Designing a minibinder against MPT63

Target, the mycobacterial immunogenic protein MPT63: MKFTRAAVKAAIGAAAVATATVFTAATASAVNPTIQRFGTTEQLVDGPLVTAYTVSNLQPSNVVIPGYPPAGKIWQADVTAVAQSGTVTPLVADFNARAGNGQNYRVIIPPQPAPNGLSDAPLAQGQQASGKIYFDVTGAPPDSVVYNDGVEDVLIWTTNA

Starting binder, 91 residues: LSGNREALEEVLRSGADVLVLRVEDEMRSEDDWYDFRREFRLAVREAREEGFDWFVVAFPDGGIFLARVEELLVRQALREFRRVFERLRRR

Predicted structure:
């Protein structure tokens, strides 16, 4: 999938338009994820917005997810999300299961809501939601759940912390 | 966001520093969504680190997302983009 980035700025005194510059991300100081055992509450901070997540019970599942034929073994985890500061929206797509060998399994986003699935409806401050997230495990069994924002790991729940 | 083309024209006339992310292809799959999510967050990081005033996403259907960089709420924007993605992939 193709994207174009372009910088646009007015020149004063000289006609200059900043064009898109491809930034090669030379590895800077990496942001370290928060790593805790399953059942621990971890905070996701996004400016003024704070979501507290608790993830537990990562295990194989016999669930049938309508409209999603599994390629491997379905696994599940329990998630509780609390709006600690501001109105927050749980981004379920950011959850992954991960194996010790580094193999990564994205959360299943089925065409219909998964059984007992975590809602992604907005939470007003002080409200919470609980539900399940599911993974299609086609390789090594996972030992952690990882919140990844699309660029980096942010929060990790693991058996080996 | 309806009406954002007019607001973008005002911003461009003001001489503000604007970072534009153009989505060149229609998003049709979950992989396209995850690619977009990654590119969006990388673009926002660039806009913040390089000190841009405004951030823009331009979609293939002509849709414009416009926000001041310092006021941008990434997760709220991503929820709105997810709704747009689901609308765009309908046939």
């Amino acid at each position: 999938m193709k994207f174009t980035r372009a910088a646009v700025k007015a020149a004063i005194g000289a006609a200059a338009v900043a064009t898109a510059t491809v930034f090669t991300a030379a590895t800077a100081s990496a942001v370290n994820p928060t790593i805790q055992r399953f059942g621990t509450t971890e905070q996701l901070v996004d400016g003024p917005l704070v979501t507290a997540y608790t993830v537990s019970n990562l295990q194989p599942s016999n669930v049938v997810i309508p409209g999603y034929p599994p390629a491997g073994k379905i696994w599940q985890a329990d998630v509780t999300a609390v709006a600690q500061s501001g109105t927050v929206t749980p981004l379920v797509a950011d959850f992954n299961a991960r194996a010790g060998n580094g193999q990564n399994y994205r959360v299943i986003i089925p065409p219909q809501p998964a059984p007992n699935g975590l809602s992604d409806a907005p939470l007003a401050q002080g409200q919470q939601a609980s539900g399940k997230i599911y993974f299609d495990v086609t390789g090594a069994p996972p030992d952690s759940v990882v919140y990844n924002d699309g660029v980096e790991d942010v929060l990790i729940w693991t058996t080996n912390a | 966001l309806s009406g954002n083309r007019e607001a973008l024209e005002e911003v461009l006339r003001s001489g503000a520093d604007v970072l534009v992310l153009r989505v060149e292809d229609e998003m049709r799959s979950e992989d396209d969504w995850y690619d977009f999510r990654r590119e969006f967050r990388l673009a926002v990081r660039e806009a913040r680190e390089e000190g841009f005033d405004w951030f823009v996403v331009a979609f293939p259907d002509g849709g414009i997302f416009l926000a001041r960089v310092e006021e941008l709420l990434v997760r709220q924007a991503l929820r709105e983009f997810r709704r747009v993605f689901e609308r765009l992939r309908r046939r």

The site had two parts. The binder's first strand paired with the target's N-terminal stretch, from Lys2 to Val8, while its second and third helices lay against a surface that included target Asp46, Leu91, Ala93, Arg106 and the loop around Asp149. All structures and binding effects described here were predicted by computer, and none was measured in a laboratory. Each variant was built on and compared with the working design, the best binder up to that point. Swapped residues always belong to the binder.

The first variant changed valine 23 to proline and leucine 42 to lysine, and was predicted to bind far more weakly. No reliable complex emerged. Val23 had rested against target Phe3 from the pairing strand, and Leu42 against target Val151. Proline may have distorted the strand, or lysine may have put a charge in a greasy spot.

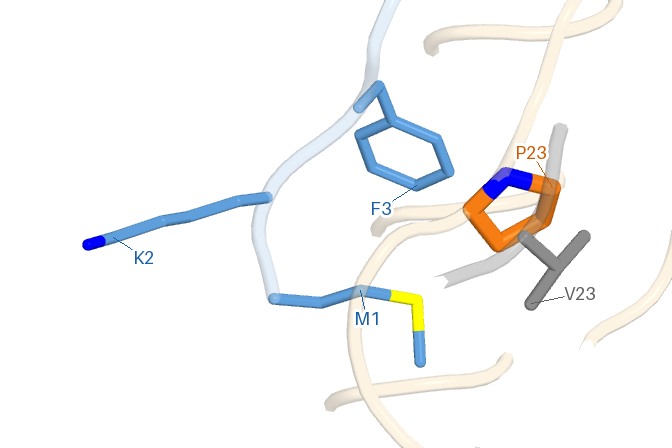
Valine 23 to proline near target Met1, Lys2 and Phe3, with the old side chain gray, the new one orange and target residues blue. Here and below, any dashes link polar atoms that lie close in one sampled model; the discussion ignores those that don't recur across predictions.

Swapping glutamate 39 to arginine and leucine 78 to glutamate was predicted to be very harmful, and left the binder's placement uncertain. Glu39 had lain against target Phe3, and Leu78 against target Leu91. Arginine may have been repelled by nearby target Arg5, while glutamate would be a poor partner for leucine.

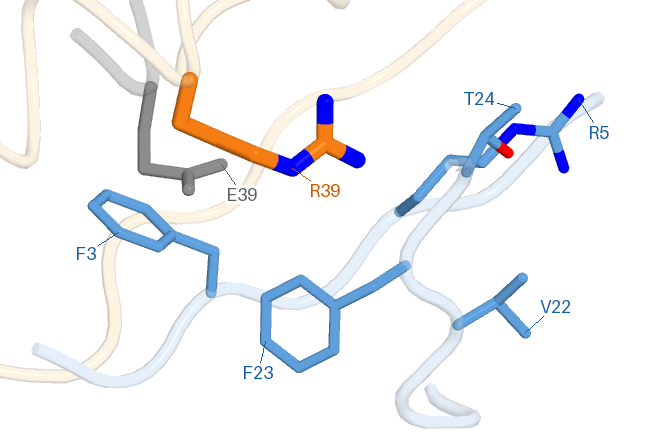
Glutamate 39 to arginine near target Phe3, Arg5 and Phe23.

With arginine 37 to lysine, arginine 38 to phenylalanine and arginine 45 to lysine, predicted binding fell sharply. The complex could not be modelled with confidence. Arg37 and Arg45 had formed salt bridges with target Asp94 and Glu152, and Arg38 had hydrogen-bonded to the backbone of target Gly150. Lysine keeps the charge but offers fewer hydrogen-bonding options, and phenylalanine's ring offers neither, so any of these swaps could have mattered.

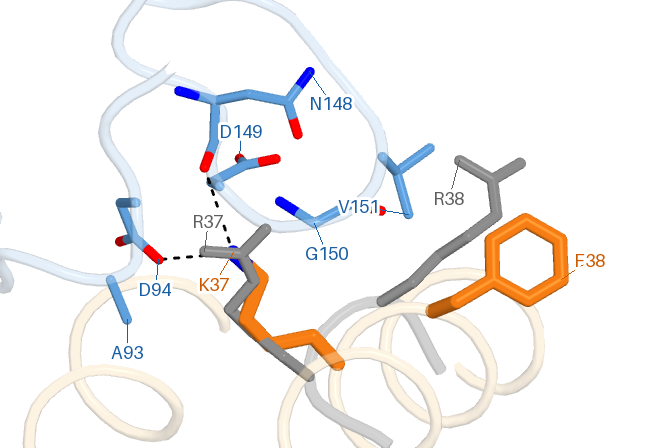
Arginine 37 to lysine and arginine 38 to phenylalanine near target Asp94, Asp149 and Gly150.

The next variant combined leucine 12 to phenylalanine, valine 18 to asparagine and glutamate 46 to leucine, and was predicted to bind much more weakly. It found no dependable position on the target. Leu12 had touched target Val8, Val18 had paired with that residue's backbone, and Glu46 had formed a salt bridge with target Arg5. Asparagine suits strands less well than valine, and leucine cannot pair with a charge.

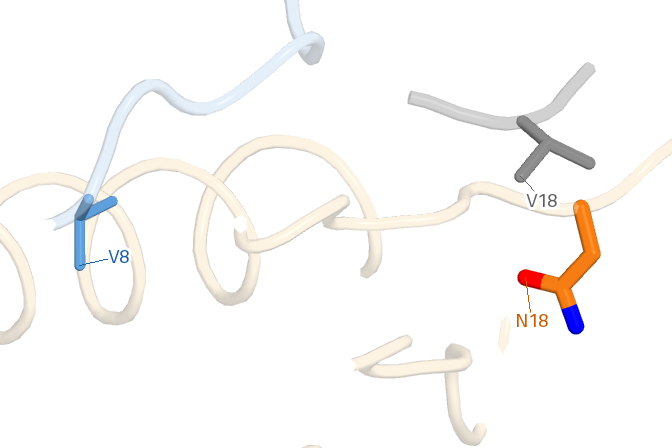
Valine 18 to asparagine beside target Val8.

Changing glycine 15 to isoleucine and arginine 79 to glutamine was predicted to be harmful. Ile15 made fuller contact with target Ala10. Gln79 still touched target Thr89 and picked up Leu91, but lacked arginine's contact with target Pro122 and its hydrogen bond to the Asp120 backbone. The shorter reach may have been costly, as may the loss of a flexible loop glycine.

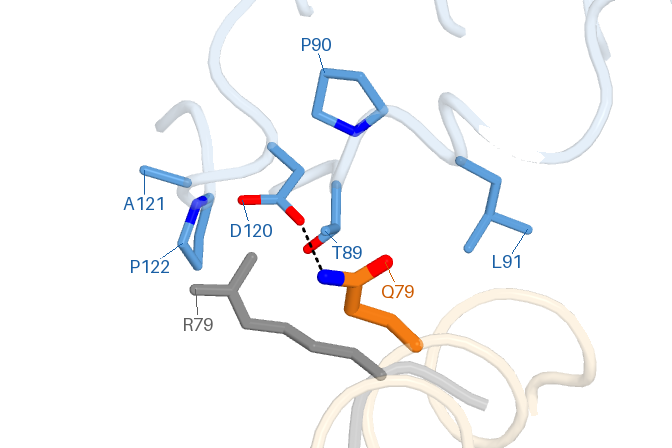
Arginine 79 to glutamine near target Thr89, Leu91, Asp120 and Pro122.

Leucine 12 to phenylalanine, now on its own, was predicted to weaken binding. The ring met target Val8 just as leucine had, so the contacts did not explain the loss. The complex held together, suggesting that the earlier, larger drop also involved position 18 or 46.

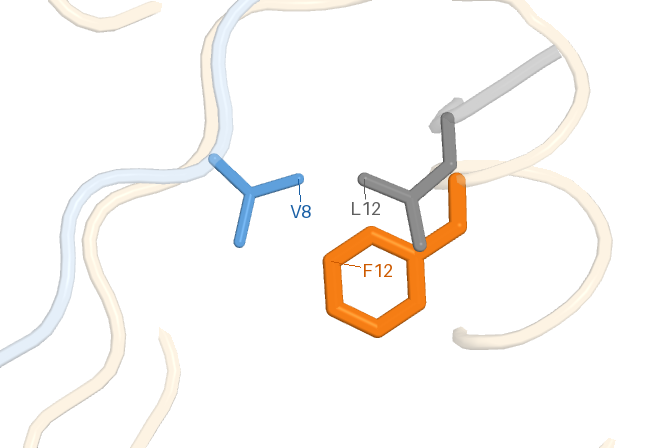
Leucine 12 to phenylalanine beside target Val8.

For tyrosine 34 to tryptophan, the prediction was far weaker binding. Tyr34, on the second helix, had fitted against target Ala93 and Arg106, and without it the binding arrangement became uncertain. This spot probably depended on tyrosine's particular shape or its hydroxyl, since another aromatic did not substitute.

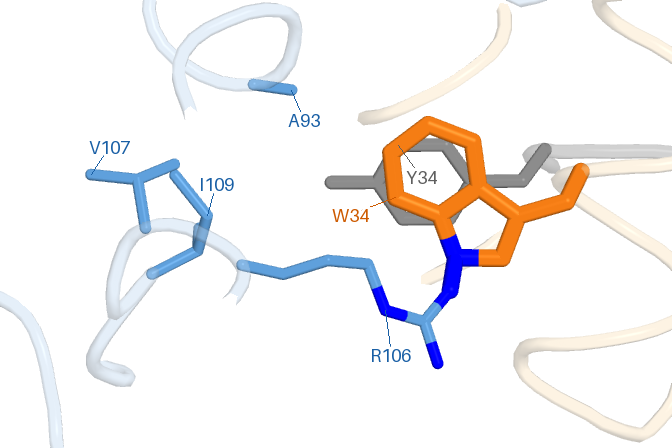
Tyrosine 34 to tryptophan near target Ala93, Arg106 and Ile109.

Leucine 21 to arginine was predicted to be severely harmful, yielding no trustworthy complex. From the pairing strand, Leu21 had nestled against target Phe3 and Arg5. Arginine likely spoiled that compact hydrophobic contact and brought like charges together.

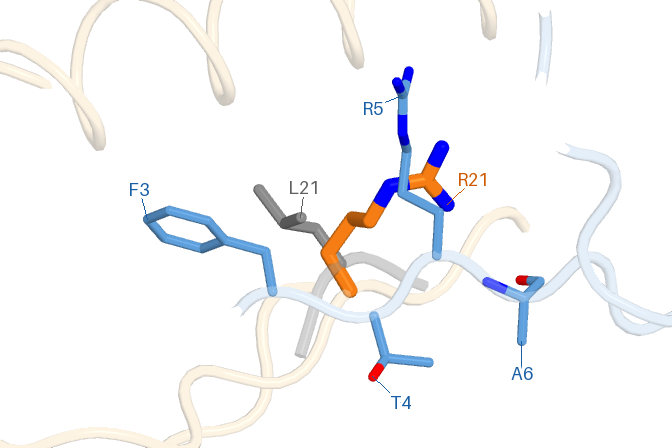
Leucine 21 to arginine, laid onto the earlier design's pose, near target Phe3 and Arg5.

A variant carrying methionine 27 to tryptophan, tyrosine 34 to methionine and arginine 41 to tyrosine was predicted to bind far more weakly. It had no well-defined binding position. Met27 had touched target Met1, and Arg41 had hydrogen-bonded to the backbone of target Asp149. Removing Tyr34 was again a plausible cause, though the new rings could also have fitted badly.

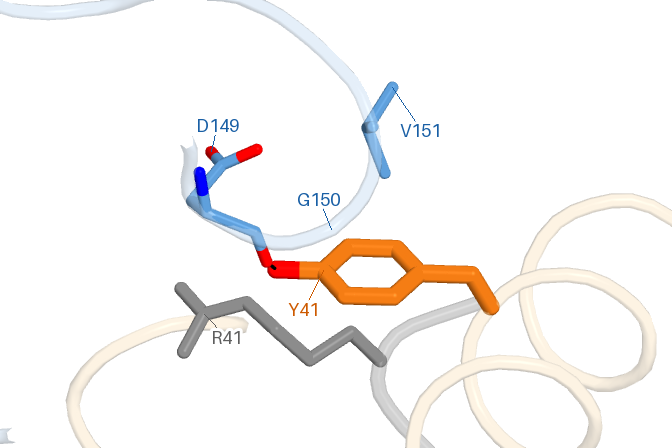
Arginine 41 to tyrosine near target Asp149, Gly150 and Val151.

Asparagine 4 to alanine together with leucine 73 to alanine was predicted to be harmful. Position 4 had no stable contact either way. Leu73, in the loop before the third helix, had touched target Pro48, whereas alanine made no lasting contact, and binder Glu71 ended up near the like-charged target Asp46. Lost packing at this loop was the likelier explanation.

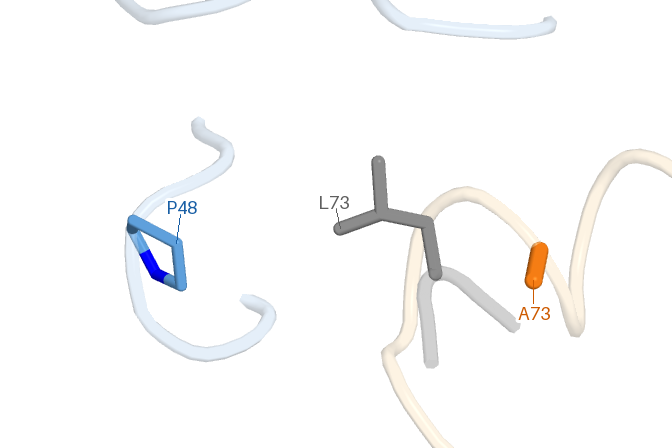
Leucine 73 to alanine beside target Pro48.

Swapping tryptophan 33 to phenylalanine and arginine 82 to phenylalanine was predicted to be helpful. Position 33 only brushed target Ala93 before and after. Arg82, on the third helix, had merely grazed target Ile109, but Phe82 settled against target Leu91, Ala93 and Ile109. Covering this hydrophobic patch with a ring was the probable benefit, although the swaps were not tested separately. Both entered the working design.

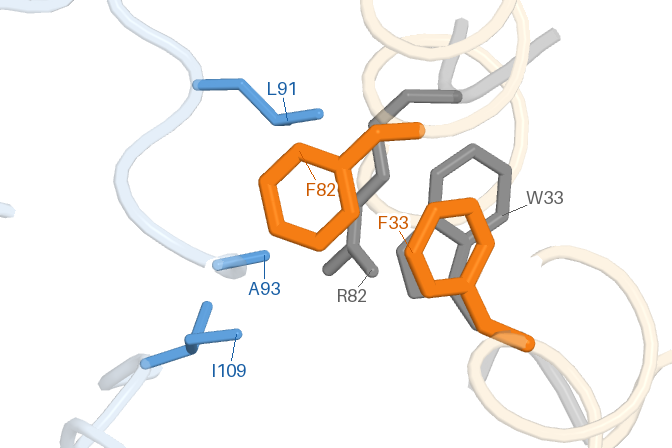
Arginine 82 to phenylalanine and tryptophan 33 to phenylalanine near target Leu91, Ala93 and Ile109.

With arginine 75 to histidine, the binder was predicted to bind more tightly. Histidine gave up arginine's salt bridge to target Asp46 but stayed against target Leu44 and Asp46. It added contact with target Leu91 and hydrogen bonds to target Tyr147 and the Thr89 backbone, while binder Val74 gained a backbone hydrogen bond to Asp46. A compact polar ring apparently suited this partly hydrophobic spot better than a long charged chain. His75 was carried forward.

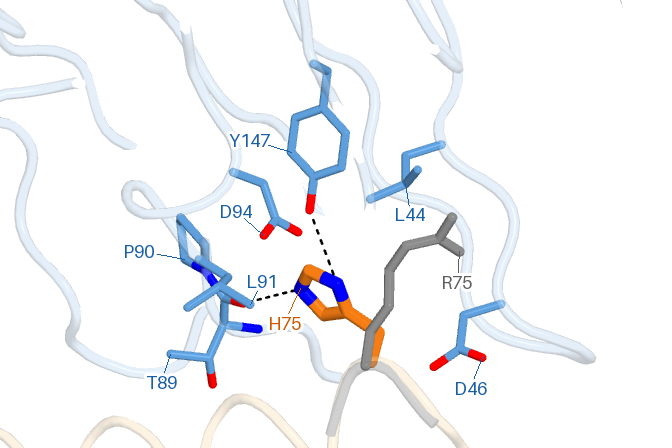
Arginine 75 to histidine near target Leu44, Asp46, Leu91 and Tyr147.

Leucine 73 to proline and glutamate 86 to leucine were predicted to be harmless together, leaving binding about the same. Proline lost leucine's contacts with target Pro48 and Leu49 and only skimmed Asp46. Leu86 removed a negative charge near target Asp120 and lightly touched Ile109. The effects may have cancelled, and neither swap was adopted here.

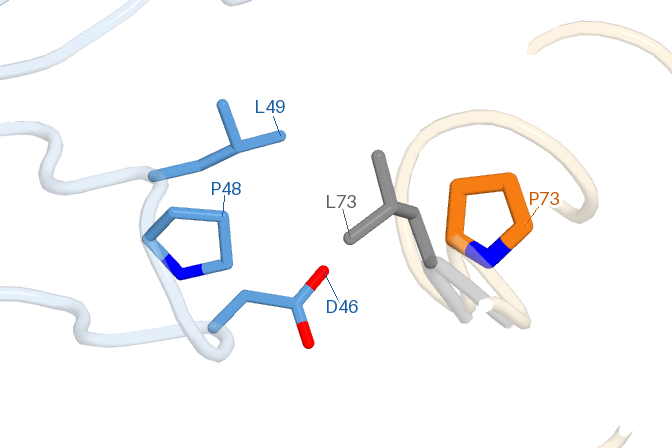
Leucine 73 to proline near target Asp46, Pro48 and Leu49.

Changing aspartate 17 to alanine and arginine 41 to phenylalanine was predicted to weaken binding greatly. Ala17 lost a hydrogen bond to the backbone of target Ala10. Phe41 still lay against target Asp149 and Val151, but without arginine's salt bridge and hydrogen bond to Asp149. Packing alone seemingly could not replace the polar contacts lost at these positions.

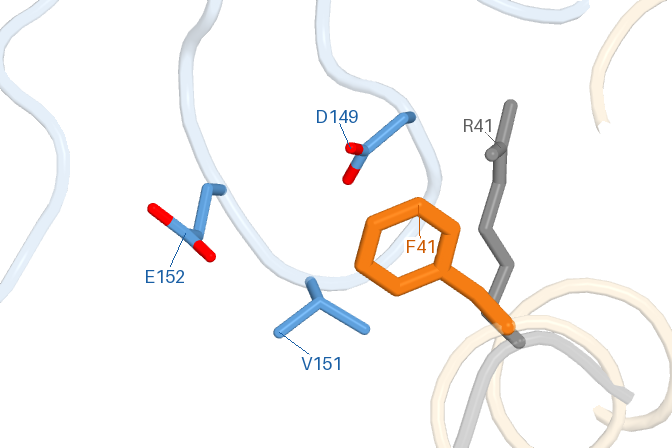
Arginine 41 to phenylalanine near target Asp149, Val151 and Glu152.

The variant with leucine 19 to phenylalanine, arginine 41 to asparagine and leucine 73 to proline was predicted to bind more tightly. Leu19 had only grazed target Ala6 and Ala7, whereas Phe19 leaned on target Arg5, whose side chain can interact well with rings. Asn41 lost the salt bridge but kept the hydrogen bond to the target Asp149 backbone, suggesting that this bond mattered more than the charge. Pro73 now sat against target Asp46 and Leu49, and binder Gln76 reached target Val88. No single swap could be credited, and all three joined the working design.

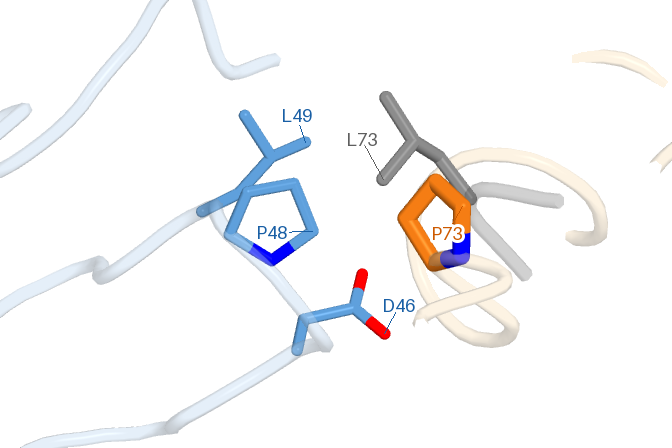
Leucine 73 to proline beside target Asp46, Pro48 and Leu49.

Glutamate 39 to asparagine with arginine 89 to alanine was predicted to be harmful. Asn39 still touched target Phe3 but lost the salt bridge to target Arg5. Ala89 touched target Ile109 but lacked arginine's hydrogen bond to its backbone. Either missing polar link could have been responsible.

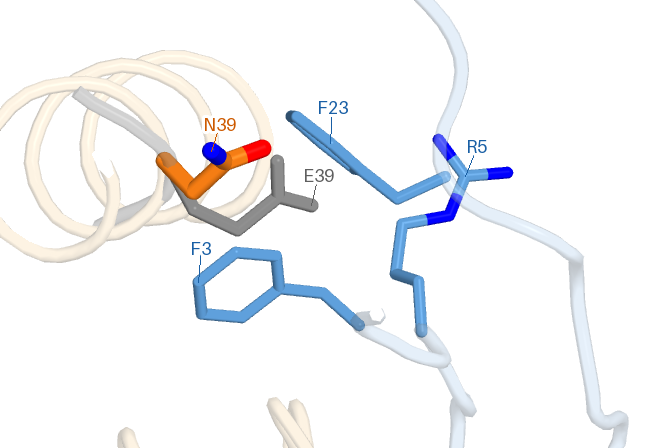
Glutamate 39 to asparagine near target Phe3, Arg5 and Phe23.

For leucine 21 to tyrosine, arginine 37 to glutamate and glutamate 49 to methionine, predicted binding was much weaker. Glu37 turned a salt bridge with target Asp94 into a meeting of like charges and lost hydrogen bonds to the backbone of target Asn148 and Asp149. Tyr21 touched target Phe3 and Arg5, but neighboring binder residues Val20, Val23 and Asp25 lost contacts, perhaps through crowding. Met49 scarcely reached the target.

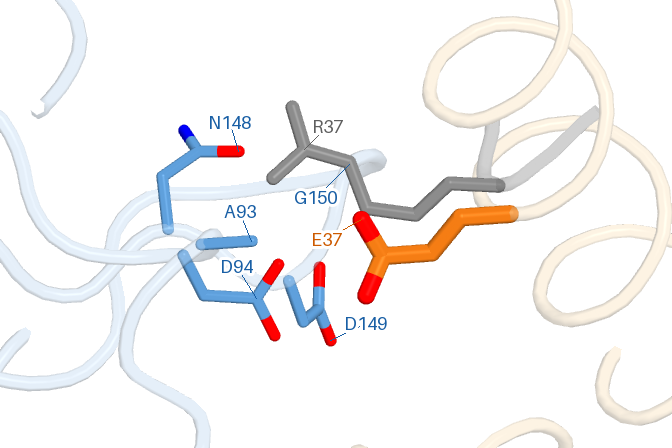
Arginine 37 to glutamate near target Asp94, Asn148 and Asp149.

Glutamate 30 to valine was predicted to be harmless, with essentially unchanged binding. Both side chains rested on target Ile109, and binder Tyr34 gained a contact there too. The charge at position 30 appeared dispensable, but the swap brought no clear gain and was not kept.

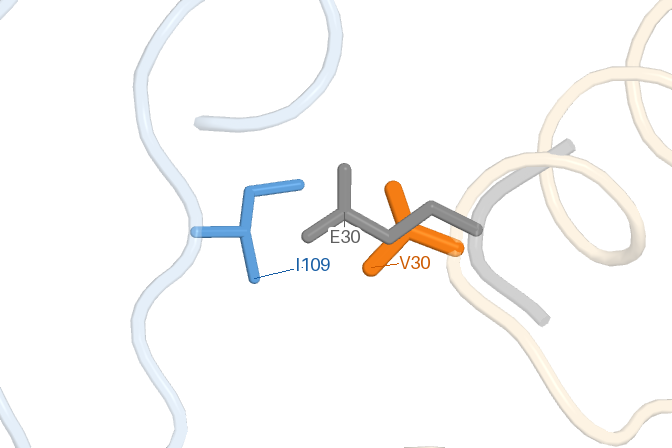
Glutamate 30 to valine beside target Ile109.

The best design overall carried Phe19, Phe33, Asn41, Pro73, His75 and Phe82. It was predicted to bind far more tightly than the starting binder, with a confidently modelled interface.

Its sequence: LSGNREALEEVLRSGADVFVLRVEDEMRSEDDFYDFRREFNLAVREAREEGFDWFVVAFPDGGIFLARVEELPVHQALREFFRVFERLRRR

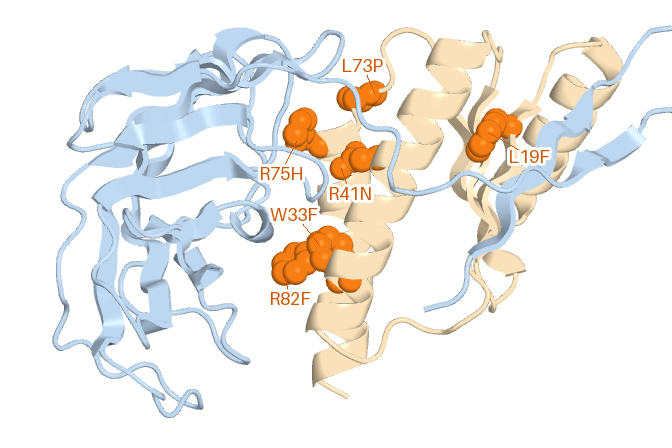
The final complex, with the target pale blue, the binder pale orange and side chains that differ from the start as orange spheres.

Along the target's N-terminal stretch, the predictions favored an intact pairing strand, with compact hydrophobic binder residues at 21 and 23 against target Phe3, and leucine over phenylalanine at 12. Target Arg5 was well served by binder Phe19, Glu39 and Glu46. On the second helix, they favored Tyr34 against target Ala93 and Arg106, arginines at 37, 38 and 45 facing the acidic region around target Asp94 and Asp149, and a hydrogen-bond donor such as asparagine at 41. On the third helix, they favored His75 beside target Leu44 and Tyr147, Phe82 on the Leu91 and Ile109 patch, and arginines at 79 and 89 reaching the target backbone.

The clearest things to avoid were arginine at binder position 21 and tryptophan at 34. On less direct evidence from combined swaps, the predictions also disfavored proline in the pairing strand, charge reversals at 37 or 39, aromatic rings at 41 and alanine at 73.